# Designing a minibinder for a Streptococcus DNA cytosine methyltransferase

The target is a DNA cytosine methyltransferase from Streptococcus, possibly just one domain of it. The site combines an exposed β-strand with neighbouring helices and loops, and is largely nonpolar.

Target sequence: MTEREFMRYIDLFAGSGGLSLGLYNAGLHGIFAIEKNKDAFSTLKYNLIERRNHFSWPNWLEMKNWDINELLEVHSKKLATLNGSVDLVVGGPPCQGFSMAGKRKNDDIRNQLMHSYIEFIKLVQPTMLF

Starting binder, 75 residues: MTKSERLTKELEEAFRRAEEEEPDYAIYLLRGDRVIAYLFVHDGSGDYRARMGEDPEYARRVVALMFELPEKHRR

In silico complex, binder last:
Amino acid sequence: MTEREFMRYIDLFAGSGGLSLGLYNAGLHGIFAIEKNKDAFSTLKYNLIERRNHFSWPNWLEMKNWDINELLEVHSKKLATLNGSVDLVVGGPPCQGFSMAGKRKNDDIRNQLMHSYIEFIKLVQPTMLF
Amino acid sequence: MTKSERLTKELEEAFRRAEEEEPDYAIYLLRGDRVIAYLFVHDGSGDYRARMGEDPEYARRVVALMFELPEKHRR
Repeated sequence: MTEREFMRYIDLFAGSGGLSLGLYNAGLHGIFAIEKNKDAFSTLKYNLIERRNHFSWPNWLEMKNWDINELLEVHSKKLATLNGSVDLVVGGPPCQGFSMAGKRKNDDIRNQLMHSYIEFIKLVQPTMLF
Repeated sequence: MTKSERLTKELEEAFRRAEEEEPDYAIYLLRGDRVIAYLFVHDGSGDYRARMGEDPEYARRVVALMFELPEKHRR
């Protein structure tokens, strides 16, 4: 549907928006950003949505903080409709951000977050991960 | 093995390599049910490691594109 001149991305571990601000400055187009922490999301929203109108933000996605598990539960079918239209998913691979947890591999919250991340990727099918 | 199972296995292997290499950044290139390239970048040195089963020149071009987008848009 949309002809695009820029790479389009989703930020899955957005924090307060530092990485997405960098991607904005690099000319990438944001689709939406996911951050579980309410305060961090509010900062991202102020800086990148309200001030810069950076993210196109799908009509079906509530503009709020989201847990990735909740997002997958509520919107898996809508996420699947993005298949083939997302160039980049950013948000660190779980192993780099969670190896410090020191928990058992199979029962760790880390392993569950990694599985959720992989499920997101399988639905959306981005060209690239960063 | 299904396509879904293959992609899961491919991603888990790629992330395991990143855990072992401990790069400052990792970039993964996907096609269908496969991870066709990865690039591990180590800060400040320009060091990187390319990818499983793919042309290192292609991986370099993908990285170059990522870093060149602001320059092209300024021109």

At the start, binder helix 1 lies against target I118, I121 and K122, strand 1 pairs with the backbone of target T127 and L129, and helix 3 covers target L88 and M128. All structures and binding effects described here are computed predictions, not measurements. Each candidate is made from the working design, the best so far, and compared with it.

## The sheet and its flanking helices

Problem: What does I36V, in binder strand 2, do?

Solution: Predicted affinity is essentially unchanged. Neither isoleucine nor the smaller valine keeps a contact with the target, which probably explains the indifference. The working design retains I36.

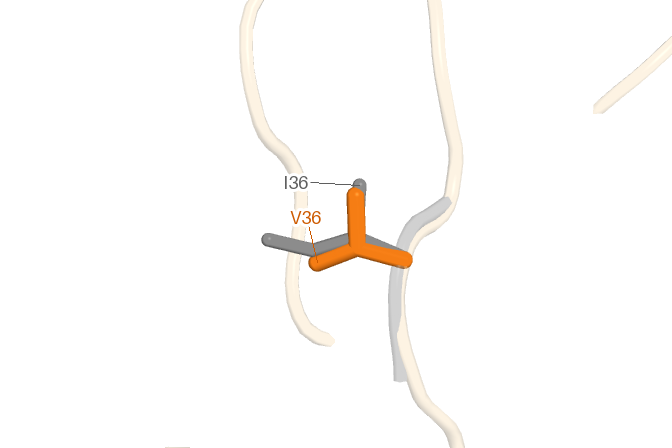
I36V, with the old side chain gray and the new one orange; target residues, blue in close-ups, are too distant to be drawn here. Each close-up shows one of several predicted models, with close polar atoms joined by dashes; some don't hold up in repeat predictions, and the text doesn't count them.

Problem: How do V62K and P70L, both in binder helix 3, fare together?

Solution: The candidate is a much better predicted binder and becomes the working design. L70 reaches target F130, whereas proline had no lasting contact. K62 only grazes target T127 and M128, where valine rested on M128, and binder I27 loses target M128 and F130. Leucine suits a helix better than proline and adds nonpolar surface, a plausible source of the gain, though this candidate does not separate the replacements.

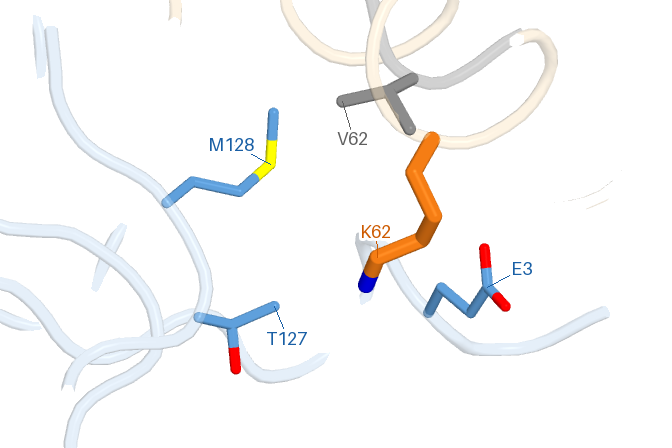
V62K beside target E3, T127 and M128.

Problem: What follows from S4D and F15L in binder helix 1?

Solution: Predicted affinity is much lower, and neither is kept. D4 turns a hydrogen bond with target K122 into a salt bridge. L15 still meets target M114, Y117 and I118 but loses the ring's contacts with F98 and L129. Despite new contacts elsewhere, leucine may leave this hydrophobic pocket underfilled; S4D could also contribute.

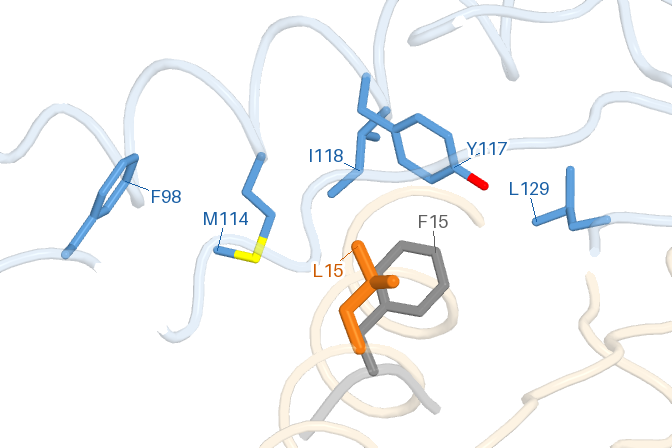
F15L among target F98, M114, Y117, I118 and L129.

Problem: What is the effect of Y28F in binder strand 1?

Solution: This is a much poorer predicted binder, so Y28 stays. Both residues lie against target L129 and hydrogen-bond to it through the backbone. Only a hydroxyl is removed, and the contacts do not explain the loss.

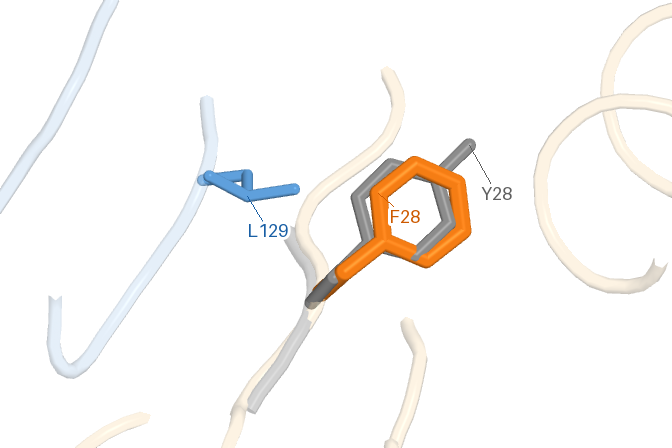
Y28F next to target L129.

## Helices 1 and 2 and their neighbours

Problem: What happens with E12L in binder helix 1 and L39D in strand 2?

Solution: Predicted affinity is higher, and both enter the working design. E12 only brushed target M114 and I118, while L12 settles on I118, a nonpolar partner suited to leucine. Position 39 has no stable target contact either way. The binder also shifts: its F15 gains target P93 and its I27 and Y48 gain F130, while its L69 leaves target L28 and its L70 leaves F130. Neither replacement can take sole credit.

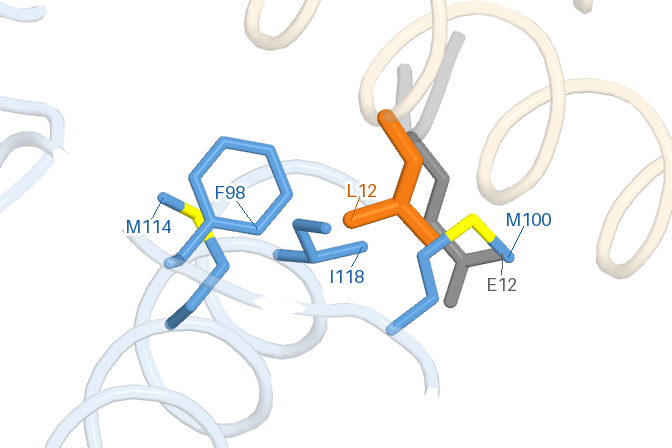
E12L with target F98, M100, M114 and I118.

Problem: How does the reversal L12E fare with M52F in binder helix 2?

Solution: The candidate is a much poorer predicted binder and is dropped. Previously, L12 touched target I118, and M52 nestled against target L19, G22 and L23. The new complex cannot be modelled reliably, so its contacts are unknown. A rigid ring may not fit where flexible methionine does, and losing L12 may add to the cost.

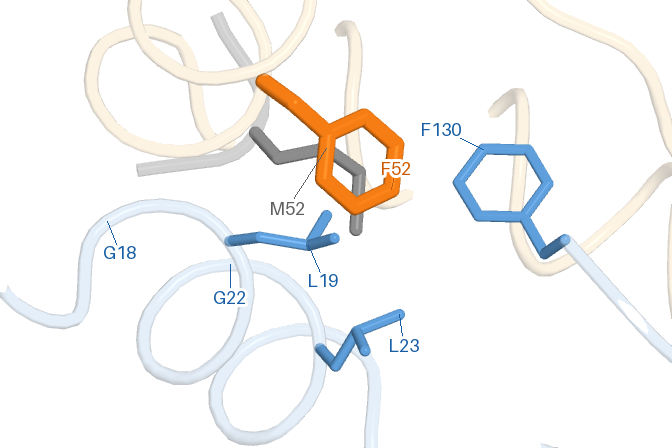
M52F with target G18, L19, G22, L23 and F130.

Problem: What comes of L11W in binder helix 1 with K62M in helix 3?

Solution: Predicted affinity is lower, and the working design stands. Position 11 still contacts target I118 and I121, and position 62 still contacts target F130. These unchanged partners offer no explanation, although tryptophan may be too bulky between the helices.

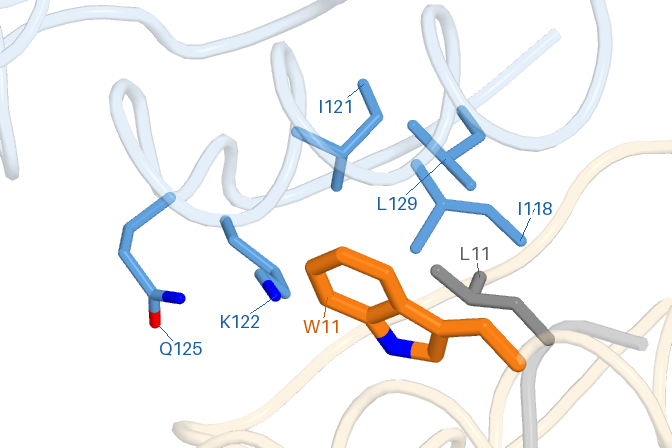
L11W near target I118, I121, K122, Q125 and L129.

Problem: What about Y25H in binder strand 1 with M52R in helix 2?

Solution: The pair gives a much poorer predicted binder and is discarded. H25 loses tyrosine's contact with target F130, and R52 loses methionine's contacts with target L19, G22 and L23. The binder moves, separating its F15 from target P93 and its Y48 from F130, and breaking the backbone hydrogen bond from its G53 to target G18. Both replacements bring more polar groups to nonpolar surfaces, so either could be responsible.

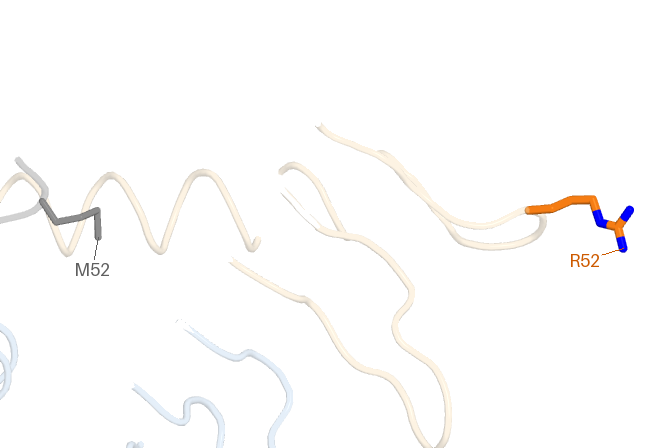
M52R, with the old binder laid onto the new pose and no target residue near enough to draw.

## Helix 3 and the pairing strand

Problem: What does V63M do in binder helix 3?

Solution: Predicted affinity is lower, so V63 remains. Valine sits on target A26 and L28, whereas methionine meets L23 and L28. Binder R60 also loses target A26, and binder M66 loses target M7, suggesting that the longer side chain disturbs how the helix is seated.

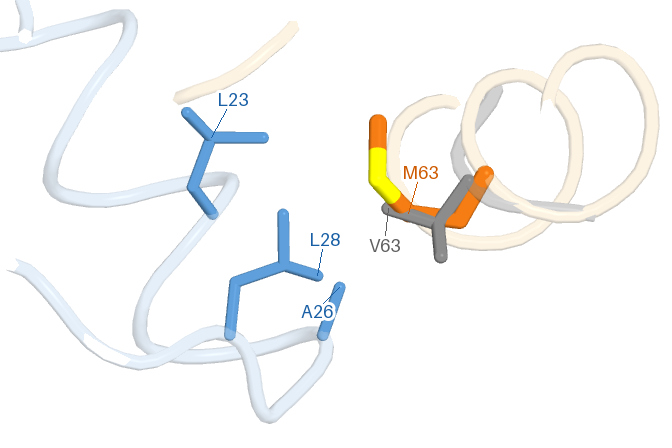
V63M against target L23, A26 and L28.

Problem: And V63A, combined with L29N in binder strand 1?

Solution: Predicted affinity is much lower, and neither is carried forward. A63 only skims target M7, A26 and L28, and N29 gives up leucine's contact with target T127. Binder F15 loses target P93, and binder M52 loses target G22. Together with V63M, this suggests that valine's size fits position 63, though L29N may account for much of the drop.

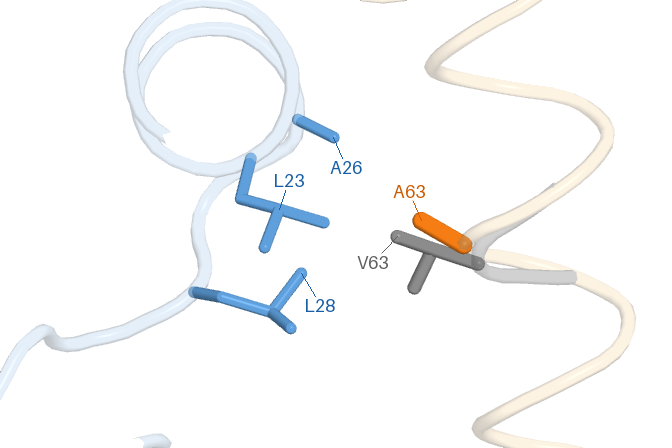
V63A against target L23, A26 and L28.

Problem: What happens when K62V restores the starting residue in binder helix 3?

Solution: The candidate is a better predicted binder and takes over as the working design. Both side chains contact target F130, and binder I27 loses its own contact there. Compact, uncharged valine may suit the aromatic surface better. This also hints that P70L drove the earlier paired gain.

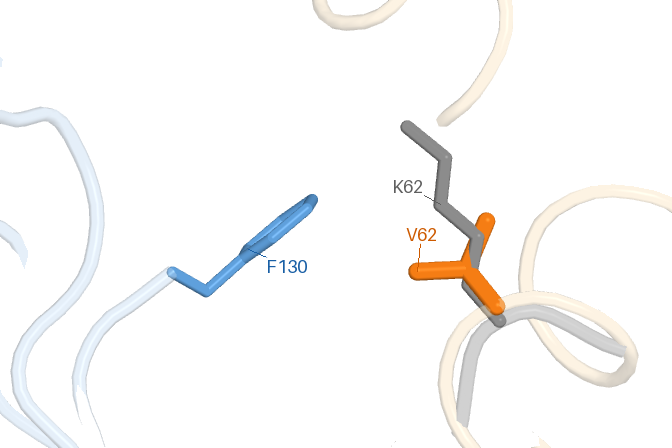
K62V beside target F130.

Problem: How does Y28F in binder strand 1 fare alongside R60E in helix 3?

Solution: The result is a poorer predicted binder, which is set aside. F28 preserves the packing and backbone bond with target L129. E60 exchanges arginine's contact with target A26 for a salt bridge to target R4, and binder R49 moves its hydrogen bond from the backbone of target G91 to G92. The loss agrees with Y28F alone, leaving the effect of R60E uncertain.

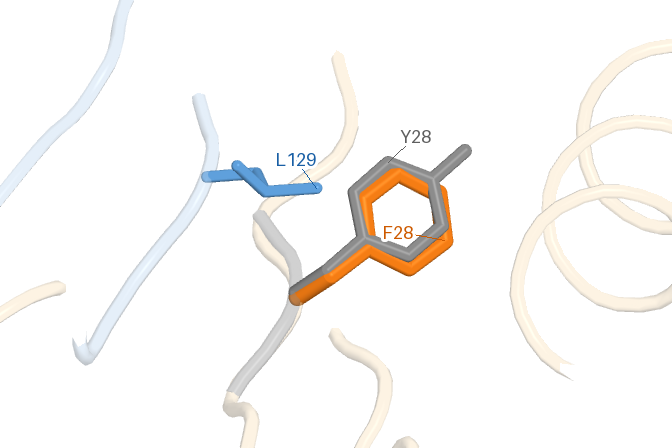
Y28F alongside target L129.

Problem: What does E71W change in binder helix 3?

Solution: Predicted affinity stays about level, and E71 is retained. Neither residue holds a target contact, so the large ring apparently adds little. Elsewhere, binder R49 gains packing against target G91, and binder I27 loses target M128.

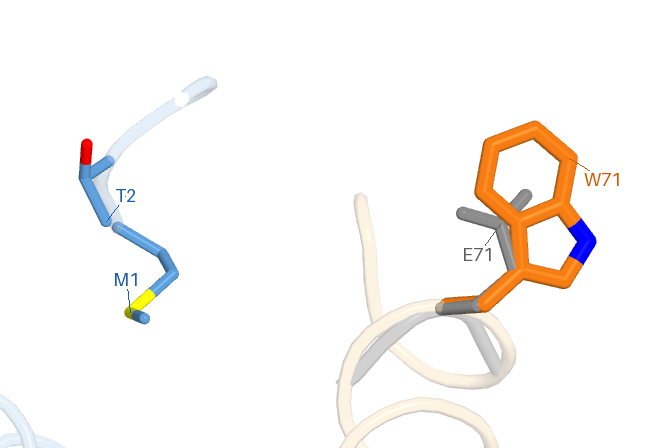
E71W with target M1 and T2.

## Along helix 1

Problem: What results from E19Y in binder helix 1 with L29M in strand 1?

Solution: This is a comparable predicted binder, and the working design is unchanged. Position 19 trades a salt bridge with target R110 for packing against target F98. M29 only brushes target T127 and M128, where leucine rested on T127, while binder L30 gains target P126. Gains and losses may cancel, or each may be small.

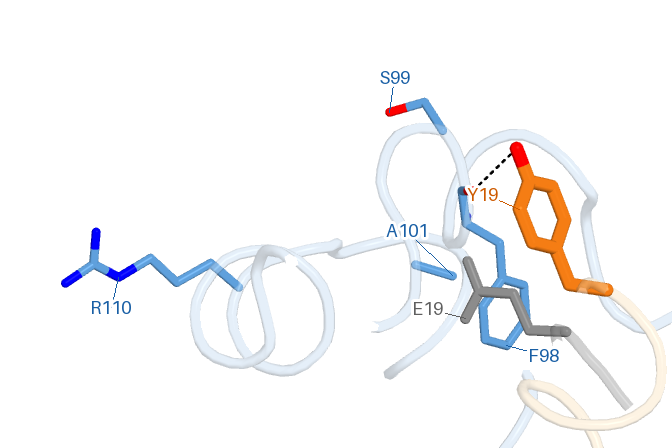
E19Y near target F98, S99, A101 and R110.

Problem: How does T8W fare in binder helix 1?

Solution: Predicted affinity is lower, so T8 stays. Tryptophan keeps the contact with target I118 and adds H115, but forfeits threonine's hydrogen bond to target K122. A small polar side chain seems to suit this spot better than extra surface does.

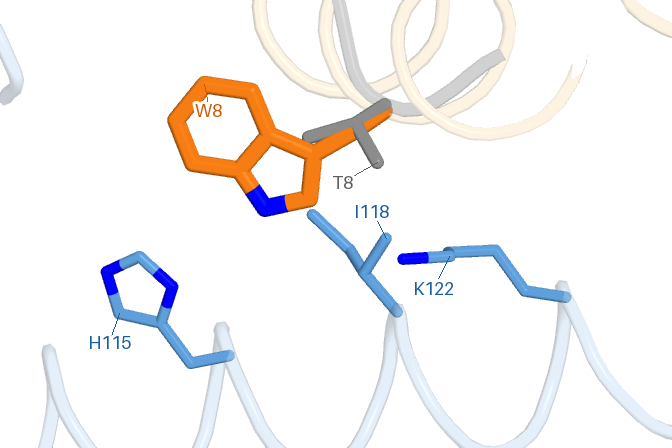
T8W with target H115, I118 and K122.

Problem: What does F15L in binder helix 1 do when paired with E71A in helix 3?

Solution: The candidate is a poorer predicted binder and is not adopted. L15 keeps target M114 and Y117 but loses P93, I118 and L129. Position 71 again makes no lasting contact. Since both candidates carrying F15L lose ground, the missing ring is the likelier cause.

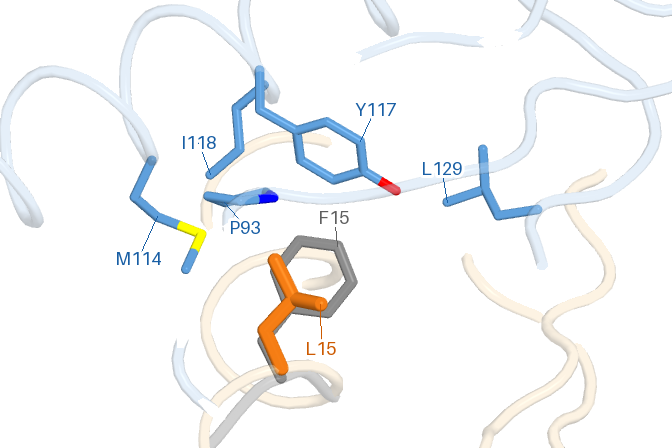
F15L among target P93, M114, Y117, I118 and L129.

## The whole interface

The best design overall is the one produced by K62V, which differs from the start by E12L, L39D and P70L. It is a much better predicted binder than the starting design, and its interface is modelled with confidence.

Final sequence: MTKSERLTKELLEAFRRAEEEEPDYAIYLLRGDRVIAYDFVHDGSGDYRARMGEDPEYARRVVALMFELLEKHRR

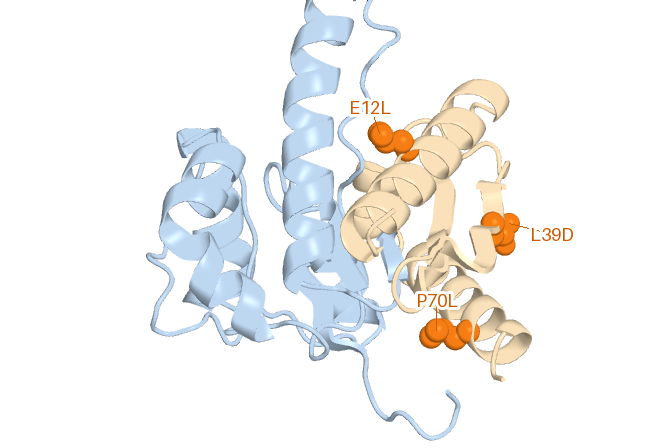
The final complex, with the target pale blue, the binder pale orange and the side chains that differ from the start as orange spheres.

On binder helix 1, the predictions favor a nonpolar face: leucines at 11 and 12 against target I118, and phenylalanine at 15 reaching from target P93 to L129. Beside it they favor threonine at 8, hydrogen-bonded to target K122. On strand 1, they favor backbone pairing of binder Y28 and L30 with target L129 and T127, with binder Y25 on F130 and binder L29 on T127.

Across the other helices, the favored arrangement has flexible binder M52 against target L19, G22 and L23, compact valines at 62 and 63 against target F130 and the A26/L28 patch, and binder L70 against target M7 and M128. Binder D39 accompanies L12 without a demonstrated role of its own, while positions 36 and 71 tolerate the single replacements tried.

The predictions argue most directly against Y28F, tryptophan at 8, lysine at 62 and methionine at 63. On the weaker evidence of paired replacements, they also discourage shrinking binder F15 or V63, enlarging L11, making Y25 or L29 more polar, and placing a ring or a charge at 52.